Q: What is the target, and where does the binder sit on it?

A: It is a YolD-like family protein from Carnobacterium. The site is mostly a set of strands and their neighbouring loops, with a little helix. The binder is a 91-residue minibinder. All structures and changes in binding here are computed from modelled interfaces, not measured.

Q: Here is the target sequence: MENYFAEKQTRAFNFLQKKLLVGNTKPSLKILPQMPENQIRFFLNQAYEQRKAIIIQINKTKHILNVNEQIGLLRYSPLDQNRAILESRKDNTVHMIALQDIRYIRLAD

And here is the starting binder: DEEEEELENLKILIRFLEEVFYERYKNSPFKQKELDKYFSQLRKAKSAKEKRRILEELAKRFGMELEIDGSTITVKLPDKNNHPPEYQVAQ

Backbone model:
């Protein structure tokens, strides 16, 4: 079934609805302890070398109660980098995350 | 300092996009010619503002969604069966 006009209208409507629902998206994530930078670099490197999917918990602001999480595979070696490039295959999305914004890293299993 | 950091982030993003798009369209010489144009423009652009403008044009042409928030960049790549958005709107 192909309904191009209905799909386009639905997509625009969903975008507006998403804006109206700001601040009420999903259950609170468990906020994990802040990893030191040397641990972050170590685990990113291990995950990259082993090609394992990871979940990165990201500090969204300087306020400690607001985090986000992204899941995926590291696209490039994280050595000598201030960014992690995380590729999420479920929605064709790539996140370039500053290491300074990383709170915690765990395996996606 | 902010512009220098943004420029470095954009250079990393551009290198990443170049690899992804050429791999994705490796069997489409027409799309490759278009990519050559955009990435040549990106290499010639010197400022972060100019690179961002070209990236936004590339995103519009290929159906890529790009969000740049200073220290975090999120890219949503188009579906593998991508058409230029203007052609799809015309039905």
């Amino acid at each position: 079934m192909e309904n191009y006009f209905a799909e386009k209208q639905t997509r625009a409507f969903n975008f507006l609805q998403k804006k109206l629902l700001v601040g009420n998206t999903k259950p609170s994530l468990k906020i994990l302890p802040q990893m030191p930078e040397n641990q972050i670099r170590f685990f990113l490197n291990q995950a990259y070398e082993q090609r394992k999917a990871i979940i990165i918990q990201i500090n969204k602001t300087k306020h400690i109660l607001n985090v986000n999480e992204q899941i995926g595979l590291l696209r490039y070696s994280p050595l000598d980098q201030n960014r992690a490039i995380l590729e999420s295959r479920k929605d064709n999305t790539v996140h370039m995350i500053a290491l300074q914004d990383i709170r915690y890293i765990r395996l996606a299993d | 300092d902010e512009e220098e950091e943004e420029l470095e982030n954009l250079k990393i993003l551009i290198r990443f996009l170049e690899e992804v798009f050429y791999e994705r369209y490796k069997n489409s010489p027409f799309k490759q010619k278009e990519l050559d144009k955009y990435f040549s423009q990106l290499r010639k652009a010197k400022s972060a503002k100019e690179k961002r403008r070209i990236l936004e044009e590339l995103a519009k042409r290929f159906g890529m969604e790009l969000e740049i928030d200073g220290s975090t960049i999120t890219v949503k790549l188009p579906d593998k069966n991508n058409h230029p958005p203007e052609y799809q709107v015309a039905q």

How do they meet?

A: The binder's second strand pairs with the target's backbone along N92, V94 and M96. Its first helix lies across target Y76, I85, V94 and M96, with polar contacts to R75, Y76 and R83.

Q: What does L77→R do, in the loop after the binder's second strand?

A: It brings a large predicted loss. L77 makes a backbone hydrogen bond with target N92, whereas the arginine design has no reliable pose. Arginine has the same backbone, so its long, charged side chain is probably the difficulty.

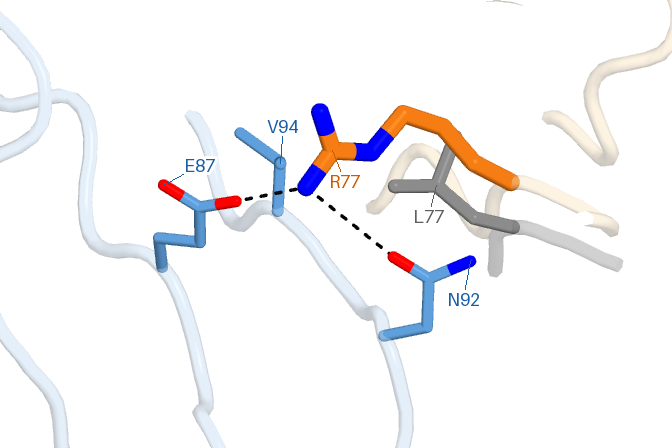
L77→R is shown near target E87, N92 and V94, with the old side chain gray, the new one orange and target residues blue. Dashes in these pictures mark polar contacts in a single prediction; the text counts only contacts that most of the models share.

Q: And F16→D, in the binder's first helix?

A: Predicted binding is far weaker. F16 rests against target Y76, I85 and V94, and with aspartate the complex cannot be placed with confidence. A short, charged group is likely a poor substitute for a ring on this hydrophobic patch.

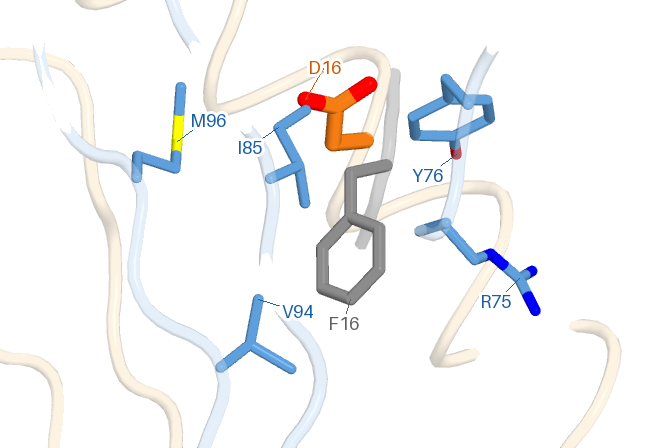
F16→D is overlaid on the earlier pose, beside target Y76, I85 and V94.

Q: What about the opposite charge, F16→K?

A: That also scores far below the start. The ring's contacts again give way to an uncertain pose. Since both charges lose, the patch seems to favor a broad, uncharged side chain.

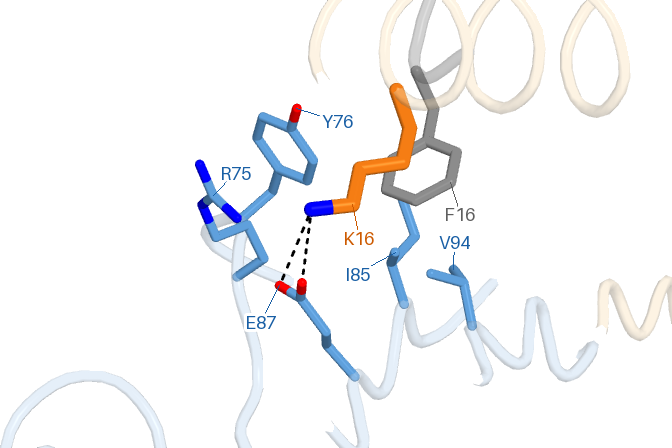
F16→K is shown with target Y76, I85, E87 and V94.

Q: How does I73→V fare, in the binder's second strand?

A: It ranks about the same. Valine keeps both the backbone hydrogen bond and the packing that isoleucine has with target M96. Both are branched, hydrophobic and suited to strands, so the extra carbon appears dispensable.

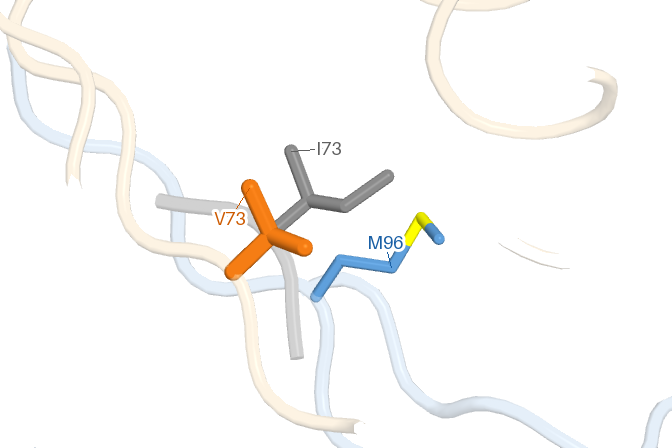
I73→V is shown beside target M96.

Q: And V75→T, further along that strand?

A: It ranks worse. V75 pairs with the backbone of target V94, but the threonine design has no dependable pose. Threonine is nearly valine's shape, which suggests that a hydroxyl in place of a methyl is unwelcome here.

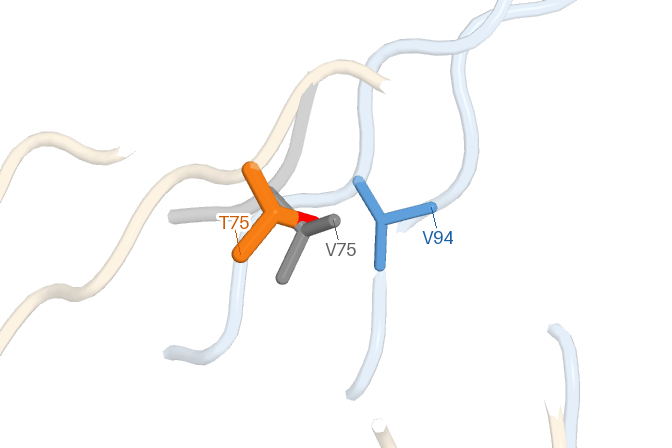
V75→T is shown beside target V94.

Q: What happens with Q88→M, near the binder's C terminus?

A: Predicted binding is essentially unchanged. Neither the polar glutamine nor the hydrophobic methionine has a lasting contact with the target.

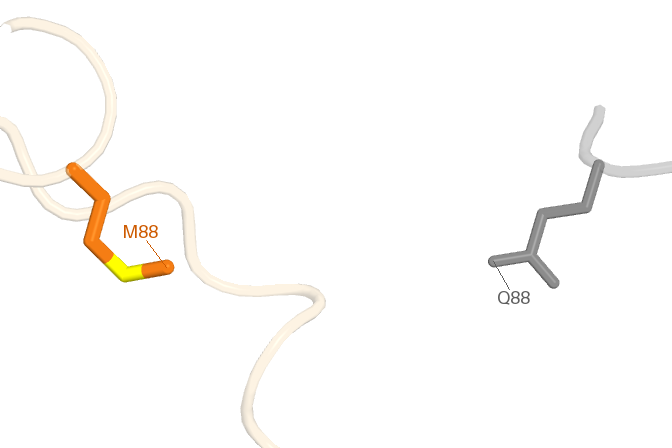
Q88→M is shown with no target residue close enough to draw.

Q: What does the binder's L77→M do?

A: It scores level with the start. Methionine keeps the backbone bond to target N92 and also packs against it. The pose shifts: binder N9 gains packing on target R83, while binder F16 loses target I85 and binder E19 stops packing on target Y76. An uncharged, hydrophobic replacement seems tolerated.

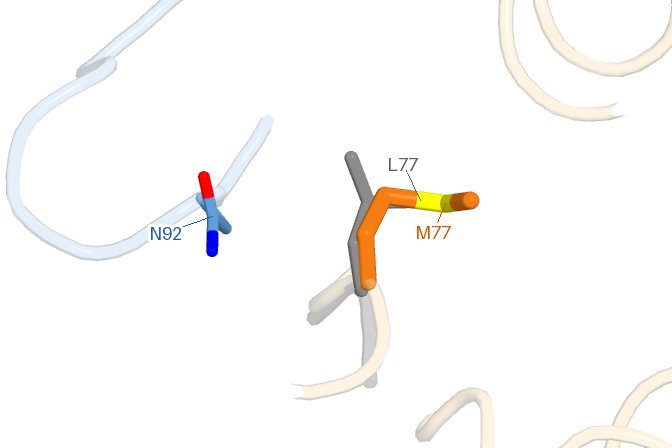
L77→M is shown beside target N92.

Q: And K80→W, in the same binder loop?

A: This is a predicted gain, and it becomes the best design so far. Neither lysine nor tryptophan touches the target consistently, and binder F16 even loses its contact with target I85. The contacts do not explain the improvement.

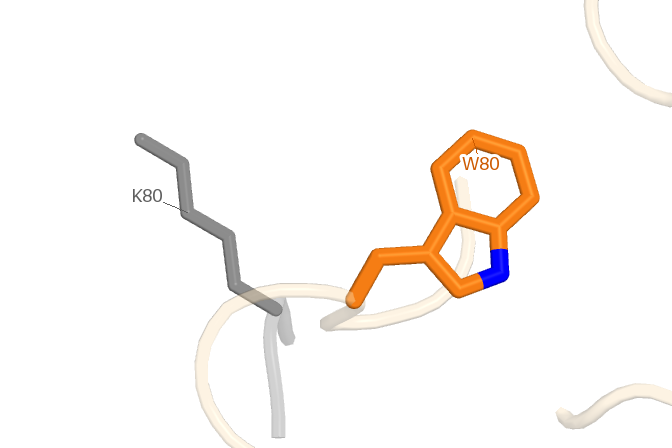
K80→W is shown with no target residue within drawing range.

Q: With W80 carried forward, what does L77→K do?

A: It ranks far worse than the best design so far. Leucine's hydrogen bonds with target N92 give way to an unreliable pose. Lysine and arginine both lose where methionine holds level, so this position probably tolerates positive charge poorly.

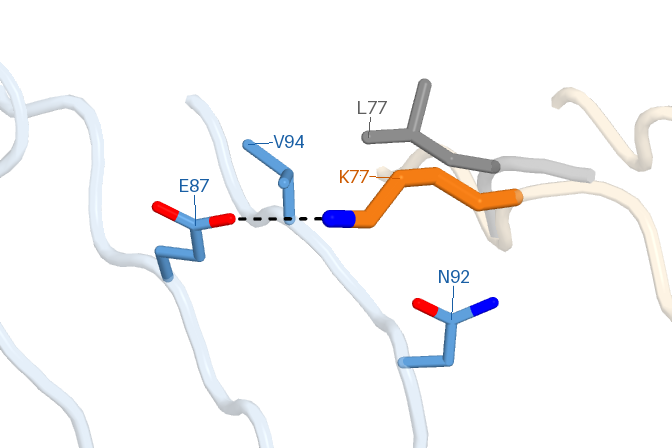
L77→K is shown near target E87, N92 and V94.

Q: How about E5→R, early in the binder's first helix?

A: There is no real predicted change. Glutamate hydrogen-bonds to target Q100, while arginine only grazes it. That bond seems to matter little in this design.

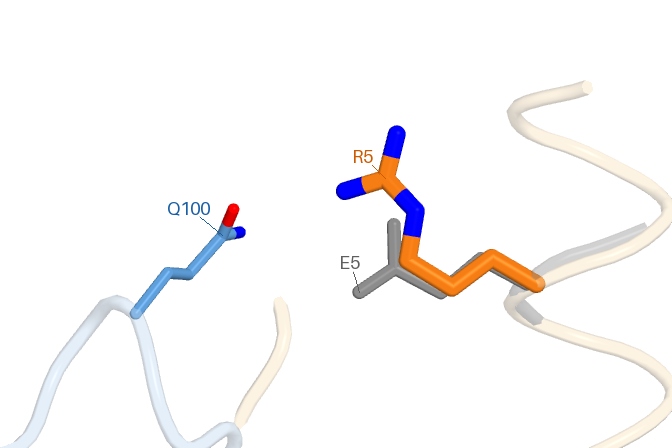
E5→R is shown beside target Q100.

Q: What comes of F16→Y in the binder?

A: Predicted binding is far stronger, making this the best design so far. Phenylalanine packs against target Y76 and V94. Tyrosine keeps those, adds R75, I85 and E87, and hydrogen-bonds to E87. Binder L77 also gains packing on target V94. The ring likely covers the hydrophobic patch while the hydroxyl reaches an acidic partner at its edge.

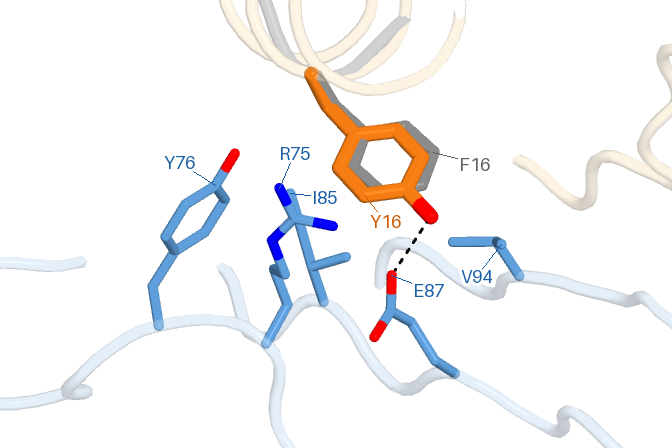
F16→Y is shown among target R75, Y76, I85, E87 and V94.

Q: Keeping Y16 and W80, what about K49→E in the binder's third helix?

A: The ranking hardly moves. Neither residue has a steady contact with the target, which probably explains why reversing the charge matters so little.

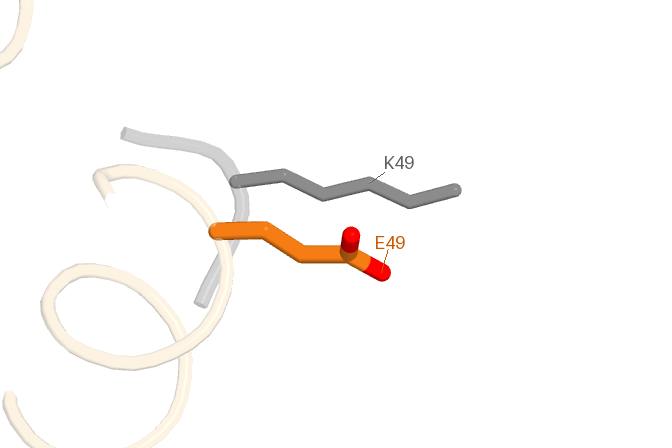
K49→E is shown with no target residue near enough to draw.

Q: And L13→Y, in the binder's first helix?

A: The predicted loss is large. Leucine only brushes target M96, and tyrosine packs against it. However, the pose shifts, and binder L77 loses a hydrogen bond to target N92 and its packing on V94. The ring may be too bulky to fit without displacing the binder.

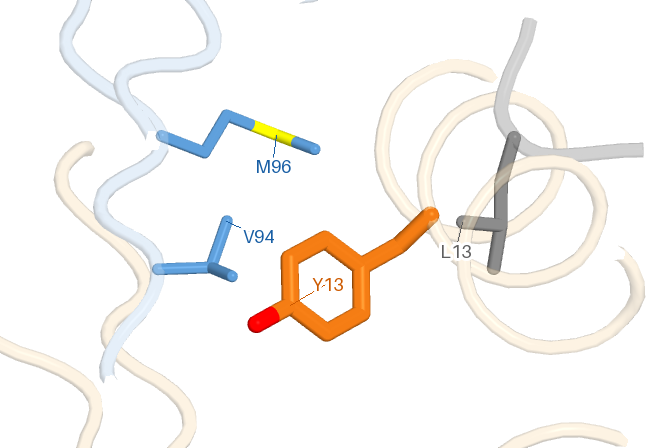
L13→Y is shown with target V94 and M96.

Q: What does its neighbour I12→F do?

A: It scores above the best design so far and takes its place. Isoleucine packs on target M96, while phenylalanine also reaches Y76, R83, A84 and I85. Binder L13 now rests on target M96 too. The ring appears to fill space that the smaller side chain leaves open.

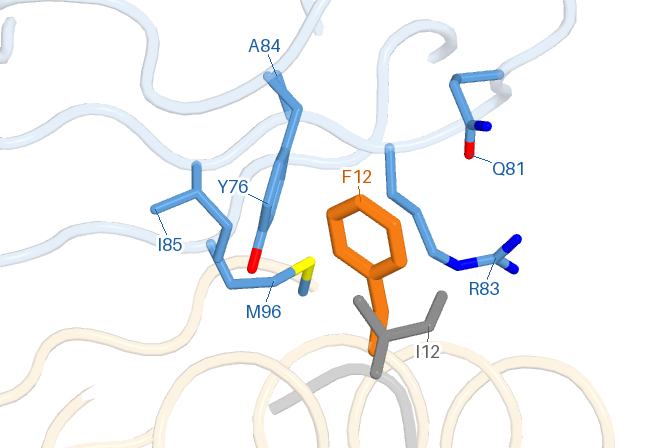
I12→F is shown among target Y76, R83, A84, I85 and M96.

Q: With F12 kept as well, how does T72→M do, in the binder's second strand?

A: It ranks about level. Threonine lightly touches target I58, M96 and I97, and methionine packs on I97. Meanwhile, the salt bridge from binder D69 to target K60 disappears. The changes may offset each other, or both may be minor.

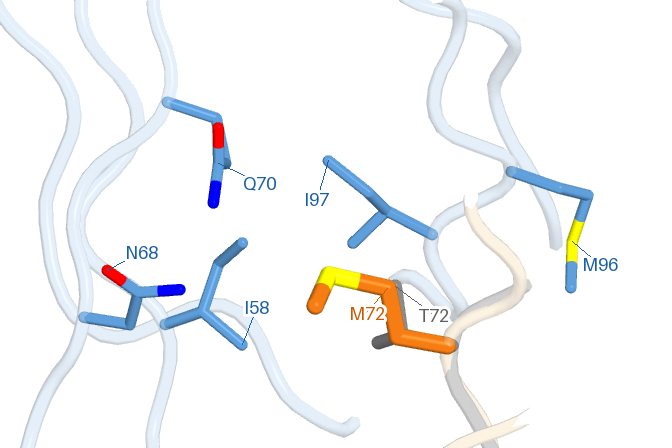
T72→M is shown near target I58, M96 and I97.

Q: And K76→H, on the same strand?

A: Predicted binding stays much the same. Lysine skims target D91, N92 and T93, whereas histidine hydrogen-bonds to T93. The new bond may add little because water can satisfy the same groups.

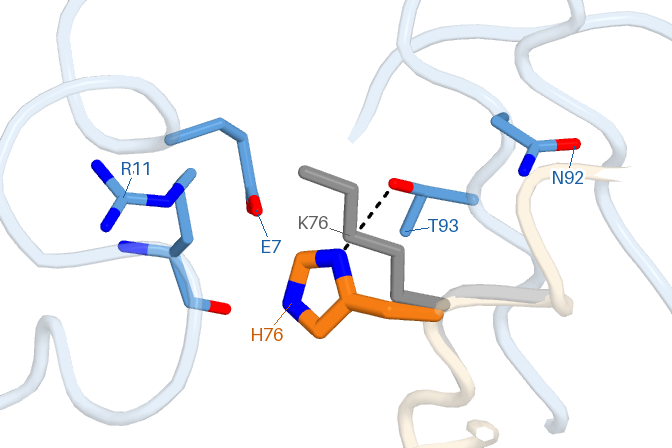
K76→H is shown with target E7, R11, N92 and T93.

Q: What if the binder goes back with Y16→F?

A: That scores far below the best design so far. Phenylalanine packs on target Y76, V94 and M96, but loses R75, I85 and E87, including the hydrogen bond. Elsewhere, binder E5 loses its salt bridge to target R83, binder N9 leaves target M96, and binder F12 leaves target Y76. Only a hydroxyl is removed, which suggests that it helps seat the whole helix.

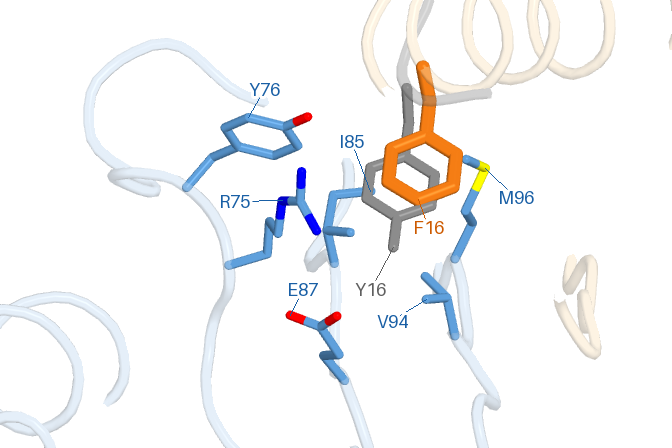
Y16→F is shown among target R75, Y76, I85, E87, V94 and M96.

Q: How does the binder's I73→S fare?

A: Predicted binding is much weaker. Serine keeps the backbone bond and the packing with target M96, but the pose shifts. Binder F12 loses target A84, and the bridge from binder D69 to target K60 breaks. Since valine is tolerated in the starting design, a branched hydrophobic side chain probably helps hold this strand in place.

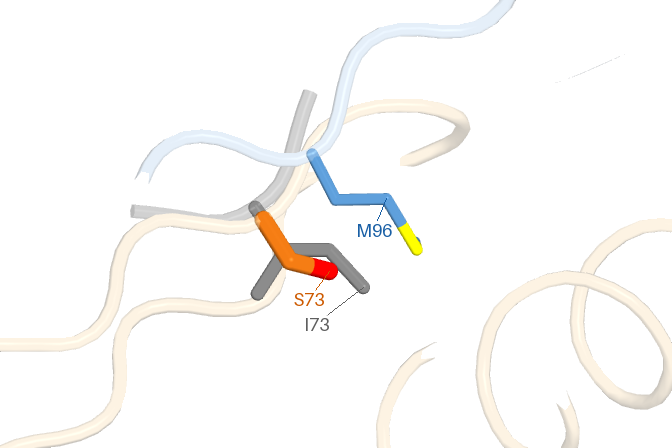
I73→S is shown beside target M96.

Q: And E8→D, in the binder's first helix?

A: It gives a large predicted loss. Both residues only graze target R83, so the direct contact does not explain it. Binder F12 loses target A84, binder L13 loses target M96, and binder D69 loses target K60. Aspartate suits helices less well than glutamate and may disturb this one.

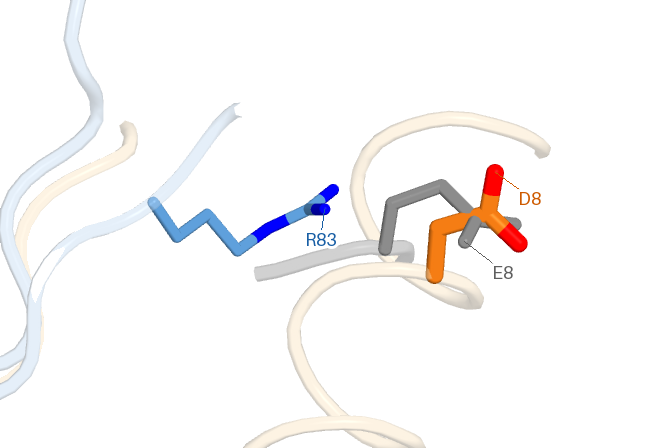
E8→D is shown beside target R83.

Q: Which design is best overall?

A: The one carrying I12→F, F16→Y and K80→W. It ranks far better than the start, and its interface is predicted with confidence.

Its sequence is: DEEEEELENLKFLIRYLEEVFYERYKNSPFKQKELDKYFSQLRKAKSAKEKRRILEELAKRFGMELEIDGSTITVKLPDWNNHPPEYQVAQ

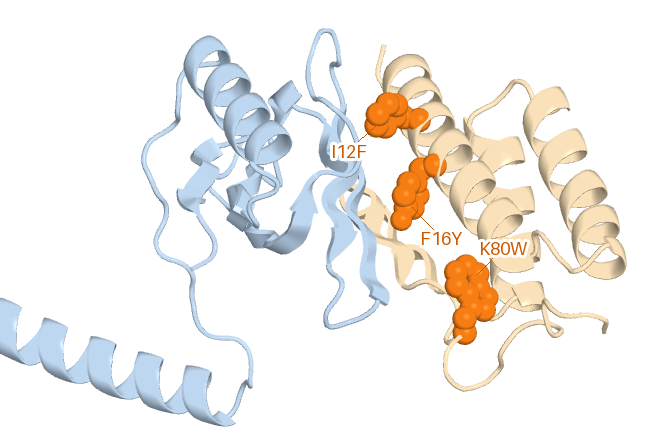
The final complex is shown with the target pale blue, the binder pale orange and the side chains that differ from the start as orange spheres.

Q: What does this target want from a binder?

A: The predictions favor a helix that lays aromatic side chains on the target's hydrophobic patch. Phenylalanine at binder position 12 spans target Y76, I85 and M96, and tyrosine at 16 covers Y76, I85 and V94 while bonding to E87. Around them, binder E5 and N9 meet target R83, and binder E19 meets target R75 and Y76.

They also favor backbone pairing with target M96, V94 and N92, supported by hydrophobic binder residues: isoleucine or valine at 73, valine at 75, and leucine or methionine at 77. Tryptophan at 80 is favored for reasons the contacts leave open, while binder positions 5, 49, 72, 76 and 88 tolerate the mutations tried.

The changes they disfavor in the binder are charge at 16 or loss of its hydroxyl, positive charge at 77, small polar residues at 73 or 75, tyrosine at 13 and aspartate at 8.